A minibinder against a cupin domain protein from Eubacteriales

The surface this binder covers is a patch of strands and neighbouring loops on a cupin domain-containing protein from Eubacteriales. The strands offer valine and tyrosine side chains, and the loops add a leucine and several acidic groups. The structures and binding effects described here are all computed, and would need confirming by experiment.

Target sequence: MSYFARMNPAVYTEPHGSVNYPIFTAENAPVSGVSASAAVYLNDEYPVPGVHEDNEGFYVYAGKGMAKVGDEETAISEGCCFYAPAGVKHQIKKDKDCGELKIFLFHF

Starting binder, 93 residues: GFTIRDVELPEEERAAIAEVMGVEDDDDLPDDLSVEEIFDAFAERYPQFHKKKEALDEVEADDDLSEAERKEQIYQIMRSMVLTAEYLRRLLQ

Backbone model:
């Protein structure tokens, strides 16, 4: 077990409209119940909303888009940070004139 | 089942499908090309997309979905697959 991990670009998942690169998972995280990923959003339309029993945090490190969390919707861009608490529906999309929206996301 | 006519994709995404299907021009795609044929072709070219094919099968077998809900979910899965394939191609160049 290590306290440090690096994104492996050969390892990813493709949830609705994004490519997610896991960094910490249940298999390597030094704390139970957490995870961290770098995500590239390619969709310019909202997908089916996400919802889950843990909390999720998001930090936009490149690009521009929109996020809907619960009943609140706002533009997001580099430097924006937001949370989807457990049970709260959330959706993310890139701006149409933006090639990729890059978000560091983490569950806790 | 659903065909490519039932799924209204942007021009670039239709072009990506044409390339995977081995058709030079996206205007030459058959109007009745089934969604299943598209997903099979992508899974052959990109083995990781077997999970997308599984998701399609689950949506098609879900008796609780209305026709409109099923169509929307298939659209979302297909679009996710096509966009991801194009992104991955850019990384390998």
């Amino acid at each position: 077990m290590s306290y440090f991990a690096r994104m492996n670009p050969a390892v990813y998942t493709e949830p609705h409209g994004s490519v997610n690169y896991p960094i910490f998972t249940a298999e390597n995280a030094p704390v139970s119940g957490v995870s961290a990923s770098a995500a590239v959003y390619l969709n310019d339309e909202y997908p089916v909303p996400g919802v889950h029993e843990d909390n999720e945090g998001f930090y936009v490190y490149a690009g521009k888009g929109m996020a809907k969390v619960g009943d609140e919707e706002t533009a997001i861009s580099e430097g924006c940070c937001f949370y989807a608490p457990a049970g709260v529906k959330h959706q993310i999309k890139k701006d149409k004139d933006c090639g990729e929206l890059k978000i560091f996301l983490f569950h806790f | 089942g659903f065909t490519i006519r039932d799924v209204e994709l942007p021009e670039e995404e239709r072009a990506a499908i044409a390339e995977v299907m081995g058709v030079e021009d996206d205007d030459d795609l058959p109007d009745d090309l089934s969604v299943e044929e598209i997903f099979d072709a992508f899974a052959e070219r990109y083995p990781q997309f077997h999970k997308k094919k599984e998701a399609l099968d689950e949506v098609e077998a879900d008796d609780d979905l209305s026709e409109a809900e099923r169509k929307e979910q298939i659209y979302q899965i297909m679009r996710s697959m096509v966009l991801t394939a194009e992104y991955l191609r850019r990384l390998l160049q």

The binder's fourth helix makes most of the initial contact. Its Leu83, Thr84 and Tyr87 cover the target's Val19 and Leu42 region, while its Arg79 and Arg90 pair with acidic loop residues. Binder Gln48, Phe49 and Lys52 meet the target strand around Glu14. Each variant is made from, and compared with, the best design so far, which I call the reference.

Adding E13V, Y75R and R79K to the binder should make binding weaker. Binder Glu13 has no steady contact, Tyr75 hydrogen bonds to target Glu45, and Arg79 forms salt bridges with target Asp44 and Glu45. The variant cannot be placed reliably on the target, so there are no new contacts to read, and no single edit can be blamed.

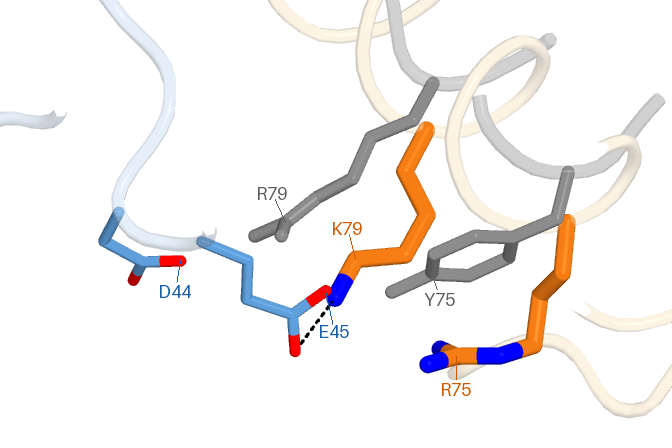
R79K and Y75R near target Asp44 and Glu45, with old side chains in gray, new ones in orange and target residues in blue. Dashes in these pictures mark polar contacts in a single prediction; the text counts only contacts that most of the models share.

Here's my read on T84A: probably no real difference in affinity. Binder Thr84 rests against target Glu14 and Val19, whereas alanine only grazes them and Leu42. The threonine's extra atoms seem to contribute little, and the reference stays.

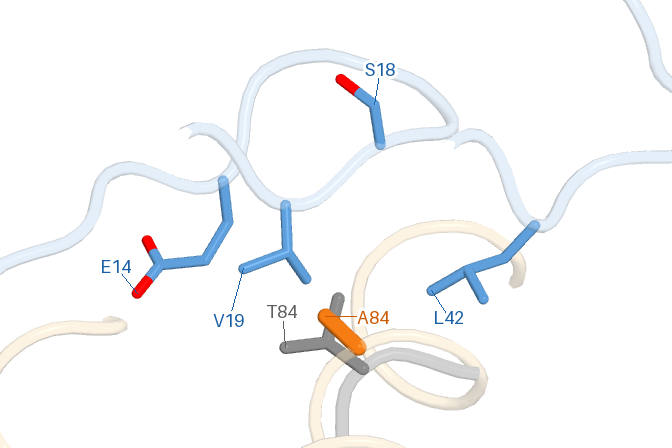
T84A beside target Glu14, Ser18, Val19 and Leu42.

With Y75R, S80R and L88H in place, the target is predicted to be engaged less well than by the reference. Besides Tyr75, this replaces binder Ser80, which touches target His16 and hydrogen bonds to the Gly17 backbone, and Leu88, which lies against target Tyr12. Arginine may be too big for the serine's place, but the binding mode is uncertain and the edits cannot be separated.

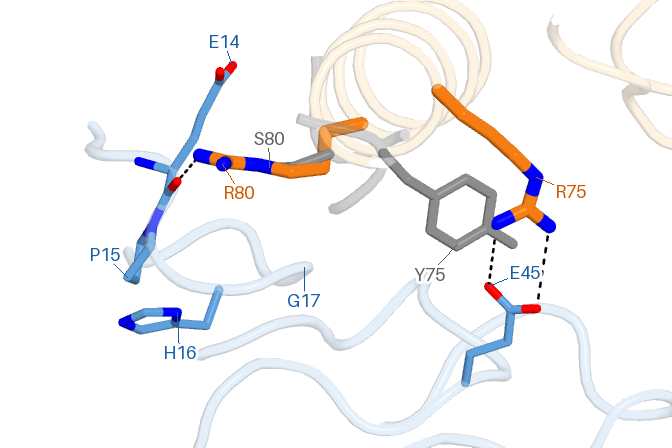
S80R and Y75R with target Glu14 to Gly17 and Glu45.

The next variant carries Q48N, S80L and Y87I, and is modelled as a far looser binder than the reference. It alters the binder side chains that hydrogen bond to target Tyr12, Gly17 and Tyr21, and removes the Tyr87 ring that spans target Val19, Tyr21, Val40, Leu42 and Glu100. No dependable complex emerges, and any of these losses could be responsible.

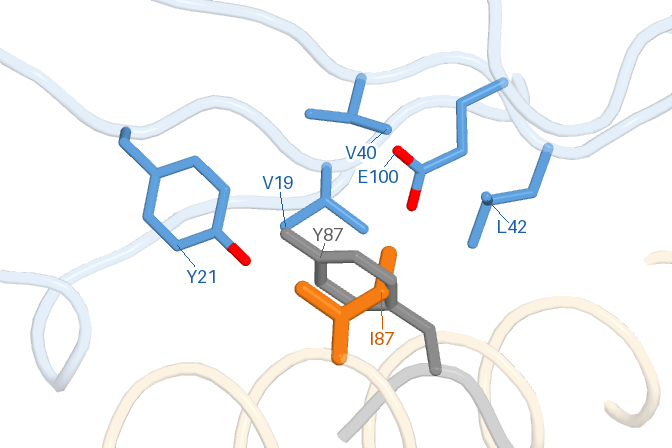
Y87I among target Val19, Tyr21, Val40, Leu42 and Glu100.

With the edit V82K, the computed outcome is a steep decline in binding. Binder Val82 has no steady target contact and the variant finds no clear placement, so contacts do not explain this. The valine may support the binder's own core, where a charge would be costly.

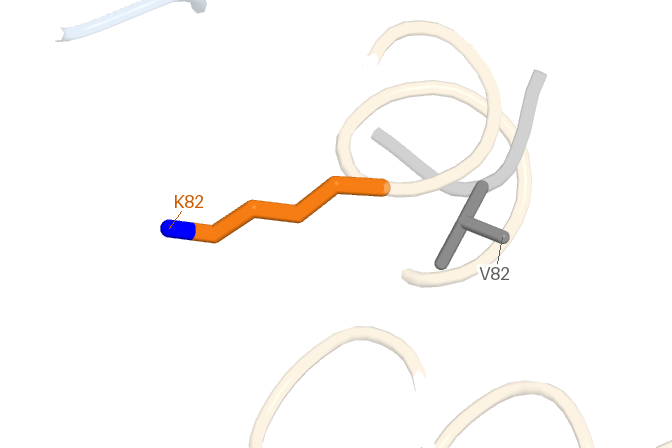
V82K laid onto the earlier design's pose, with no target residue close enough to draw.

In silico, L83F, T84M and R90M together should lower affinity sharply. In the reference, binder Leu83 sits against target Leu42 and Asn43, Thr84 against Glu14 and Val19, and Arg90 pairs with Glu100. Crowding and the lost charge are both plausible causes, but the variant's position is too uncertain to tell.

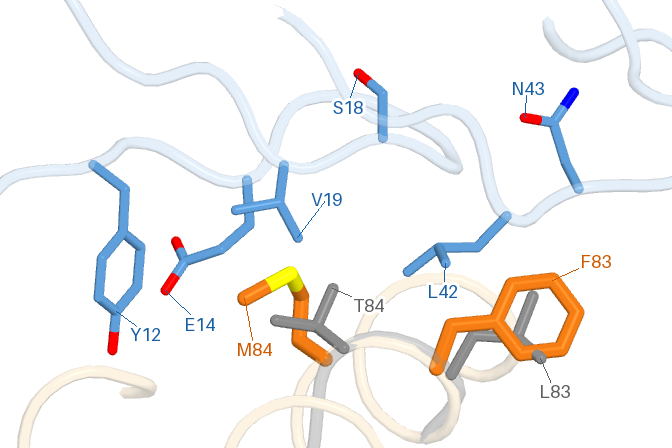
T84M and L83F laid onto the earlier design's pose, near target Tyr12, Glu14, Val19, Leu42 and Asn43.

Adding Y87R should make binding much weaker. Binder Tyr87 covers the greasy patch of target Val19, Val40 and Leu42 and hydrogen bonds to Tyr21, whereas the arginine variant has no settled binding mode. I infer that a flexible, charged chain is a poor substitute for the ring, even with target Glu100 nearby.

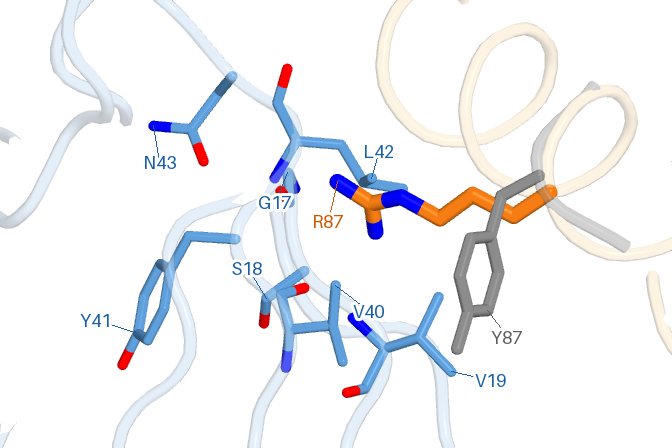
Y87R laid onto the earlier design's pose, near target Val19, Val40, Leu42 and Asn43.

My read on R79E is a probable large loss in affinity. It puts a negative charge where binder Arg79 bridged target Asp44 and Glu45, and no convincing complex is found. Repulsion from the acidic loop is the natural explanation.

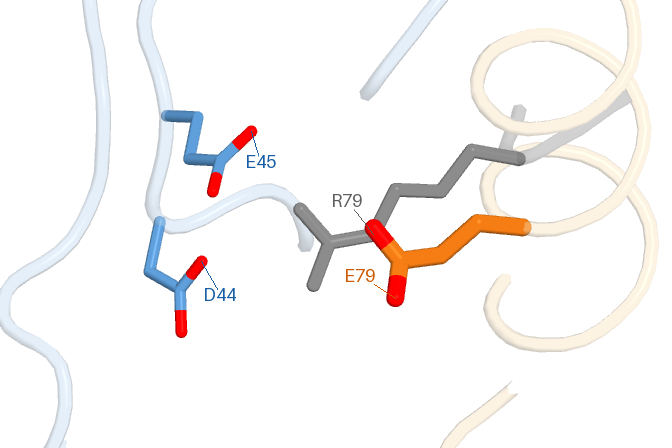
R79E opposite target Asp44 and Glu45.

With Y75R alone, the model has the target engaged better than by the reference. The tyrosine's hydrogen bond to target Glu45 becomes a salt bridge, which should suit this acidic loop. Elsewhere, binder Gln48 and Phe49 shift from target Tyr12 and Glu14 to Thr13, and Ala55 reaches Pro15. This variant becomes the reference, and suggests that the earlier setbacks involving Y75R came from the accompanying edits.

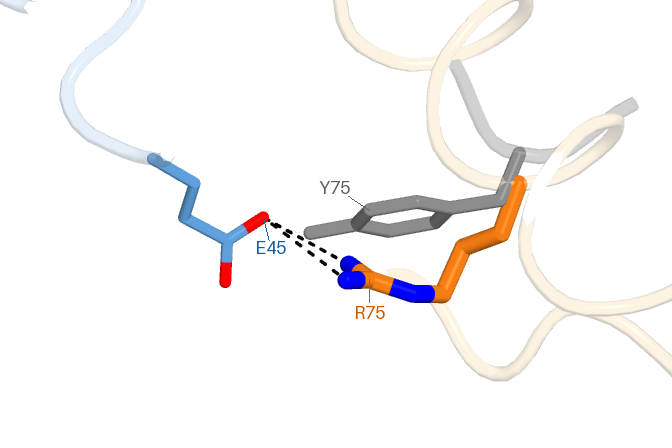
Y75R opposite target Glu45.

Next comes K52H, which gives a binder predicted to be tighter than the reference. Binder Lys52 hydrogen bonds to the backbone of target Glu14, while histidine lies along Thr13, Glu14 and Pro15. A compact ring probably fits this stretch more closely. Binder Ile77 and Leu91 also pick up target Val48 and Val11, although Ser80 loses its bond to Gly17. The edit is carried forward.

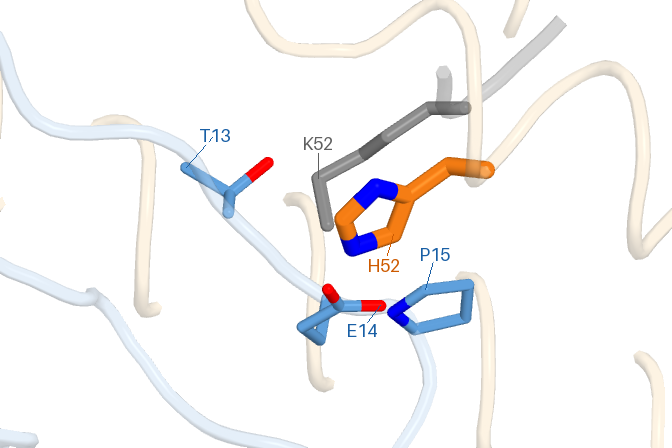
K52H against target Thr13, Glu14 and Pro15.

When L88D is made, the computed outcome is a decline in binding. Binder Leu88 by now only brushes target Val11 and Thr13, and aspartate brushes just Val11. That small difference explains little, but binder Gln48 and His52 also lose contacts with target Thr13 and Glu14. A charge here may unsettle that edge of the interface.

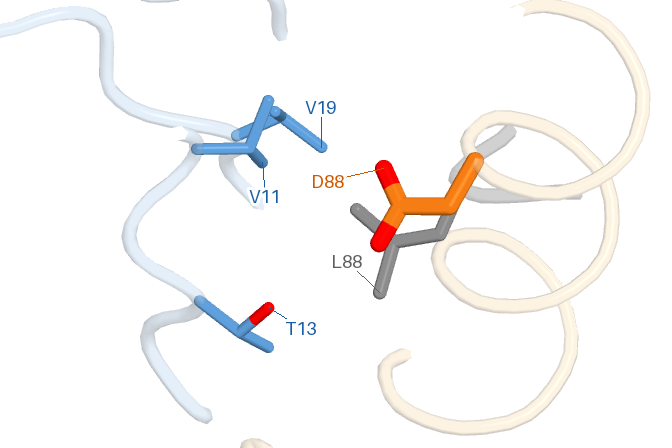
L88D near target Val11, Thr13 and Val19.

In silico, F49L should raise affinity. Either side chain at this binder loop position makes only glancing contact with target Thr13, and binder Gln76 loses a hydrogen bond to the Val48 backbone. The contacts do not account for the gain, but this variant is the new reference.

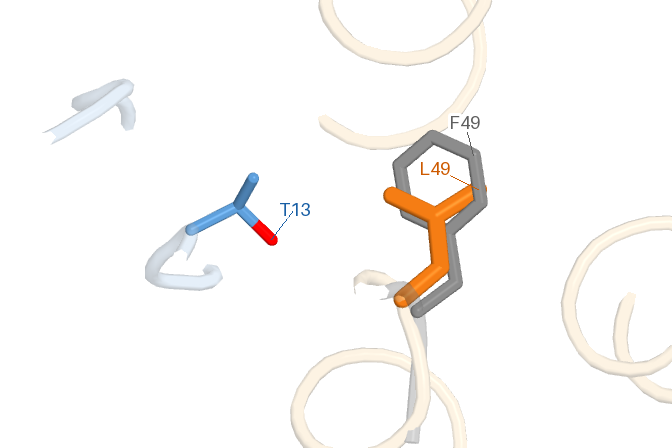
F49L next to target Thr13.

Adding L92A should leave binding about the same. Neither leucine nor alanine at this end of the binder has steady contact with the target, which fits the result. The reference keeps its leucine.

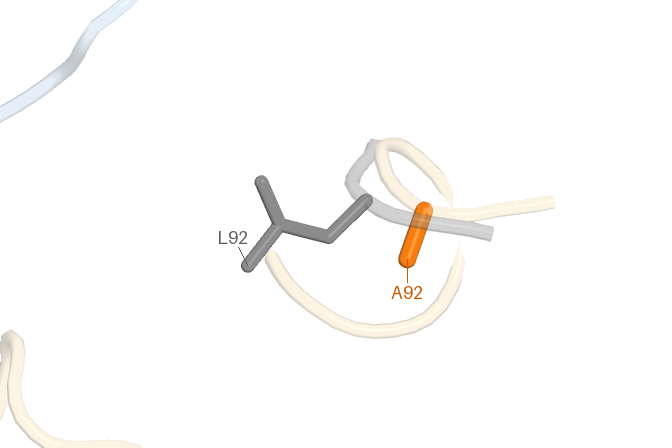
L92A, with no target residue close enough to draw.

My read on K51L, T84G and Y87F together is that affinity probably falls a long way. Binder Lys51, which in the reference lies against target Glu14 and Pro15 and forms a salt bridge with Glu14, becomes a leucine that hardly reaches them. Gly84 scarcely meets target Thr13 and Val19, and glycine tends to destabilize a helix. Phe87 keeps much of the ring's contact but loses target Val40 and the hydrogen bond to Tyr21. Any of these could contribute.

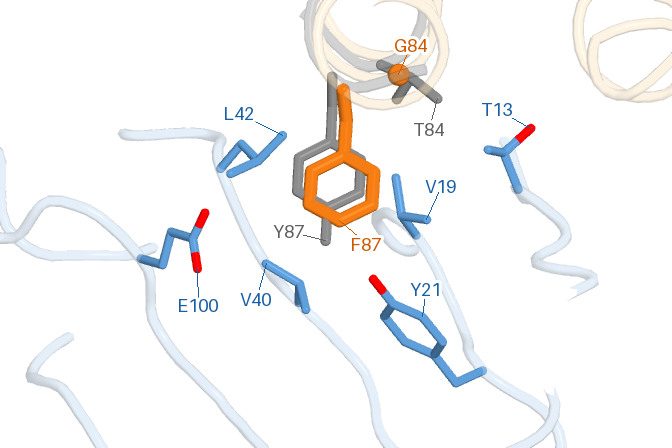
Y87F and T84G with target Thr13, Val19, Tyr21, Val40, Leu42 and Glu100.

With L83G in place, the target is expected to be engaged less well than by the reference. Binder Leu83 covers target Leu42 and Asn43, while glycine keeps only a trace of contact with Leu42. Binder His52 and Gln76 lose contacts too. Lost hydrophobic burial and a floppier helix are likely reasons.

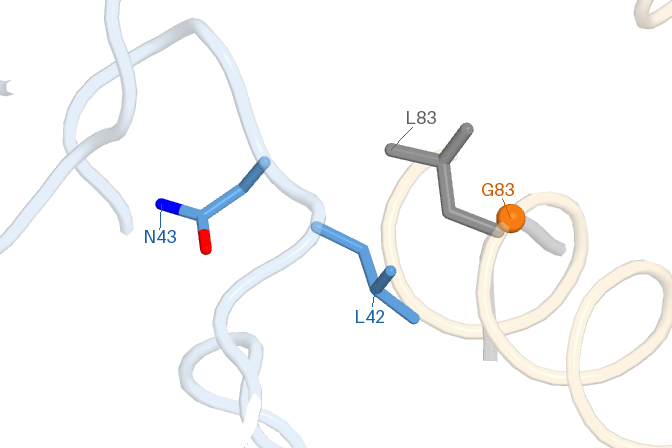
L83G facing target Leu42 and Asn43.

The variant with D31E, Q76L and T84A is predicted to bind more tightly than the reference. Binder position 31 has no steady contact either way. Gln76 touches target Pro47 and Val48 and hydrogen bonds to the Tyr46 backbone, whereas leucine lies against Glu45 and Val48. Ala84 keeps target Thr13 but gives up Val19. Binder Ser80 gains a hydrogen bond to Asn43, though Glu72 comes near the like-charged Glu45. Leucine against valine is an appealing explanation, but Q76L is never tested alone. All three edits are kept.

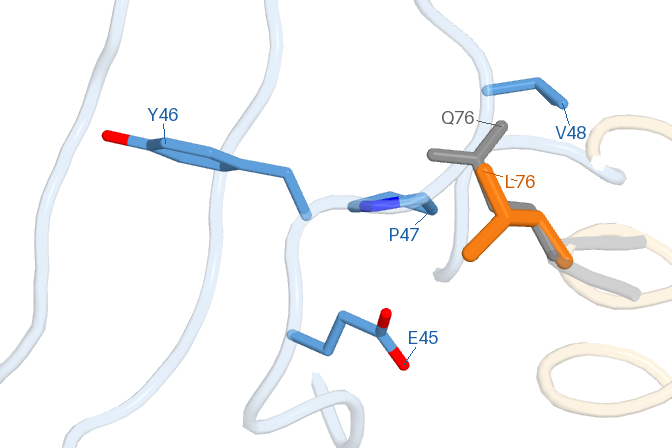
Q76L along target Glu45, Tyr46, Pro47 and Val48.

When L49N, A84Y and L91F are made, the computed outcome is a decline in binding. Binder Asn49 swaps the leucine's contact with target Thr13 for a hydrogen bond. Tyr84 reaches much further than alanine, hydrogen bonding to target Asn43 and the Gly17 and Leu42 backbones, while Phe91 loses the leucine's hold on Val11. Meanwhile, binder His52 and Ser80 lose hydrogen bonds and Tyr87 leaves target Val40. The new contacts may come at the expense of established ones, though I cannot assign that to one edit.

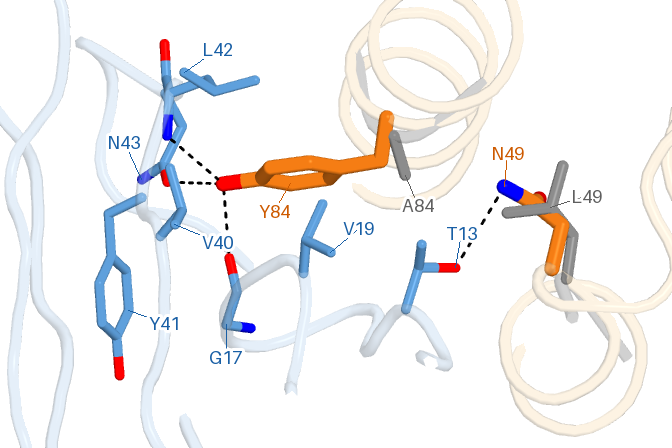
A84Y and L49N with target Thr13, Gly17, Val19, Val40, Leu42 and Asn43.

The best design overall carries D31E, F49L, K52H, Y75R, Q76L and T84A. It is predicted to bind far better than the starting binder, and its interface is modelled with confidence.

Final binder: GFTIRDVELPEEERAAIAEVMGVEDDDDLPEDLSVEEIFDAFAERYPQLHKHKEALDEVEADDDLSEAERKEQIRLIMRSMVLAAEYLRRLLQ

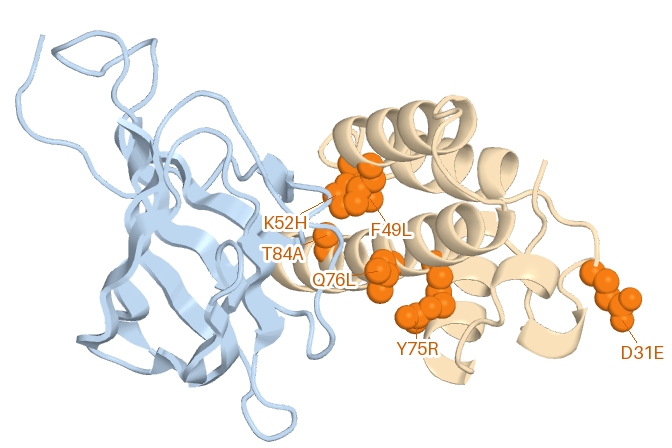
The final complex, with the target pale blue, the binder pale orange and side chains that differ from the start as orange spheres.

For this target, the predictions favor a hydrophobic centre flanked by positive charge. At the centre they favor binder Tyr87 over target Val19, Val40 and Leu42, hydrogen bonded to Tyr21, with Leu83 alongside and alanine or threonine at 84. Facing the acidic Asp44 and Glu45, they favor arginine at binder positions 75 and 79. Along target Thr13 to Pro15, they prefer binder His52 and Leu49. The best design also has Lys51 paired with target Glu14, Arg90 with Glu100, Leu76 against Val48 and a small, polar Ser80, though none of these is tested singly.

The predictions disfavor an acid at binder position 79 or 88, arginine at 87, glycine at 83, and lysine at 82, even though that position makes no steady target contact. Bulky side chains at 80 and 84 appear only in multi-edit variants predicted to bind less well, so they call for caution without being ruled out.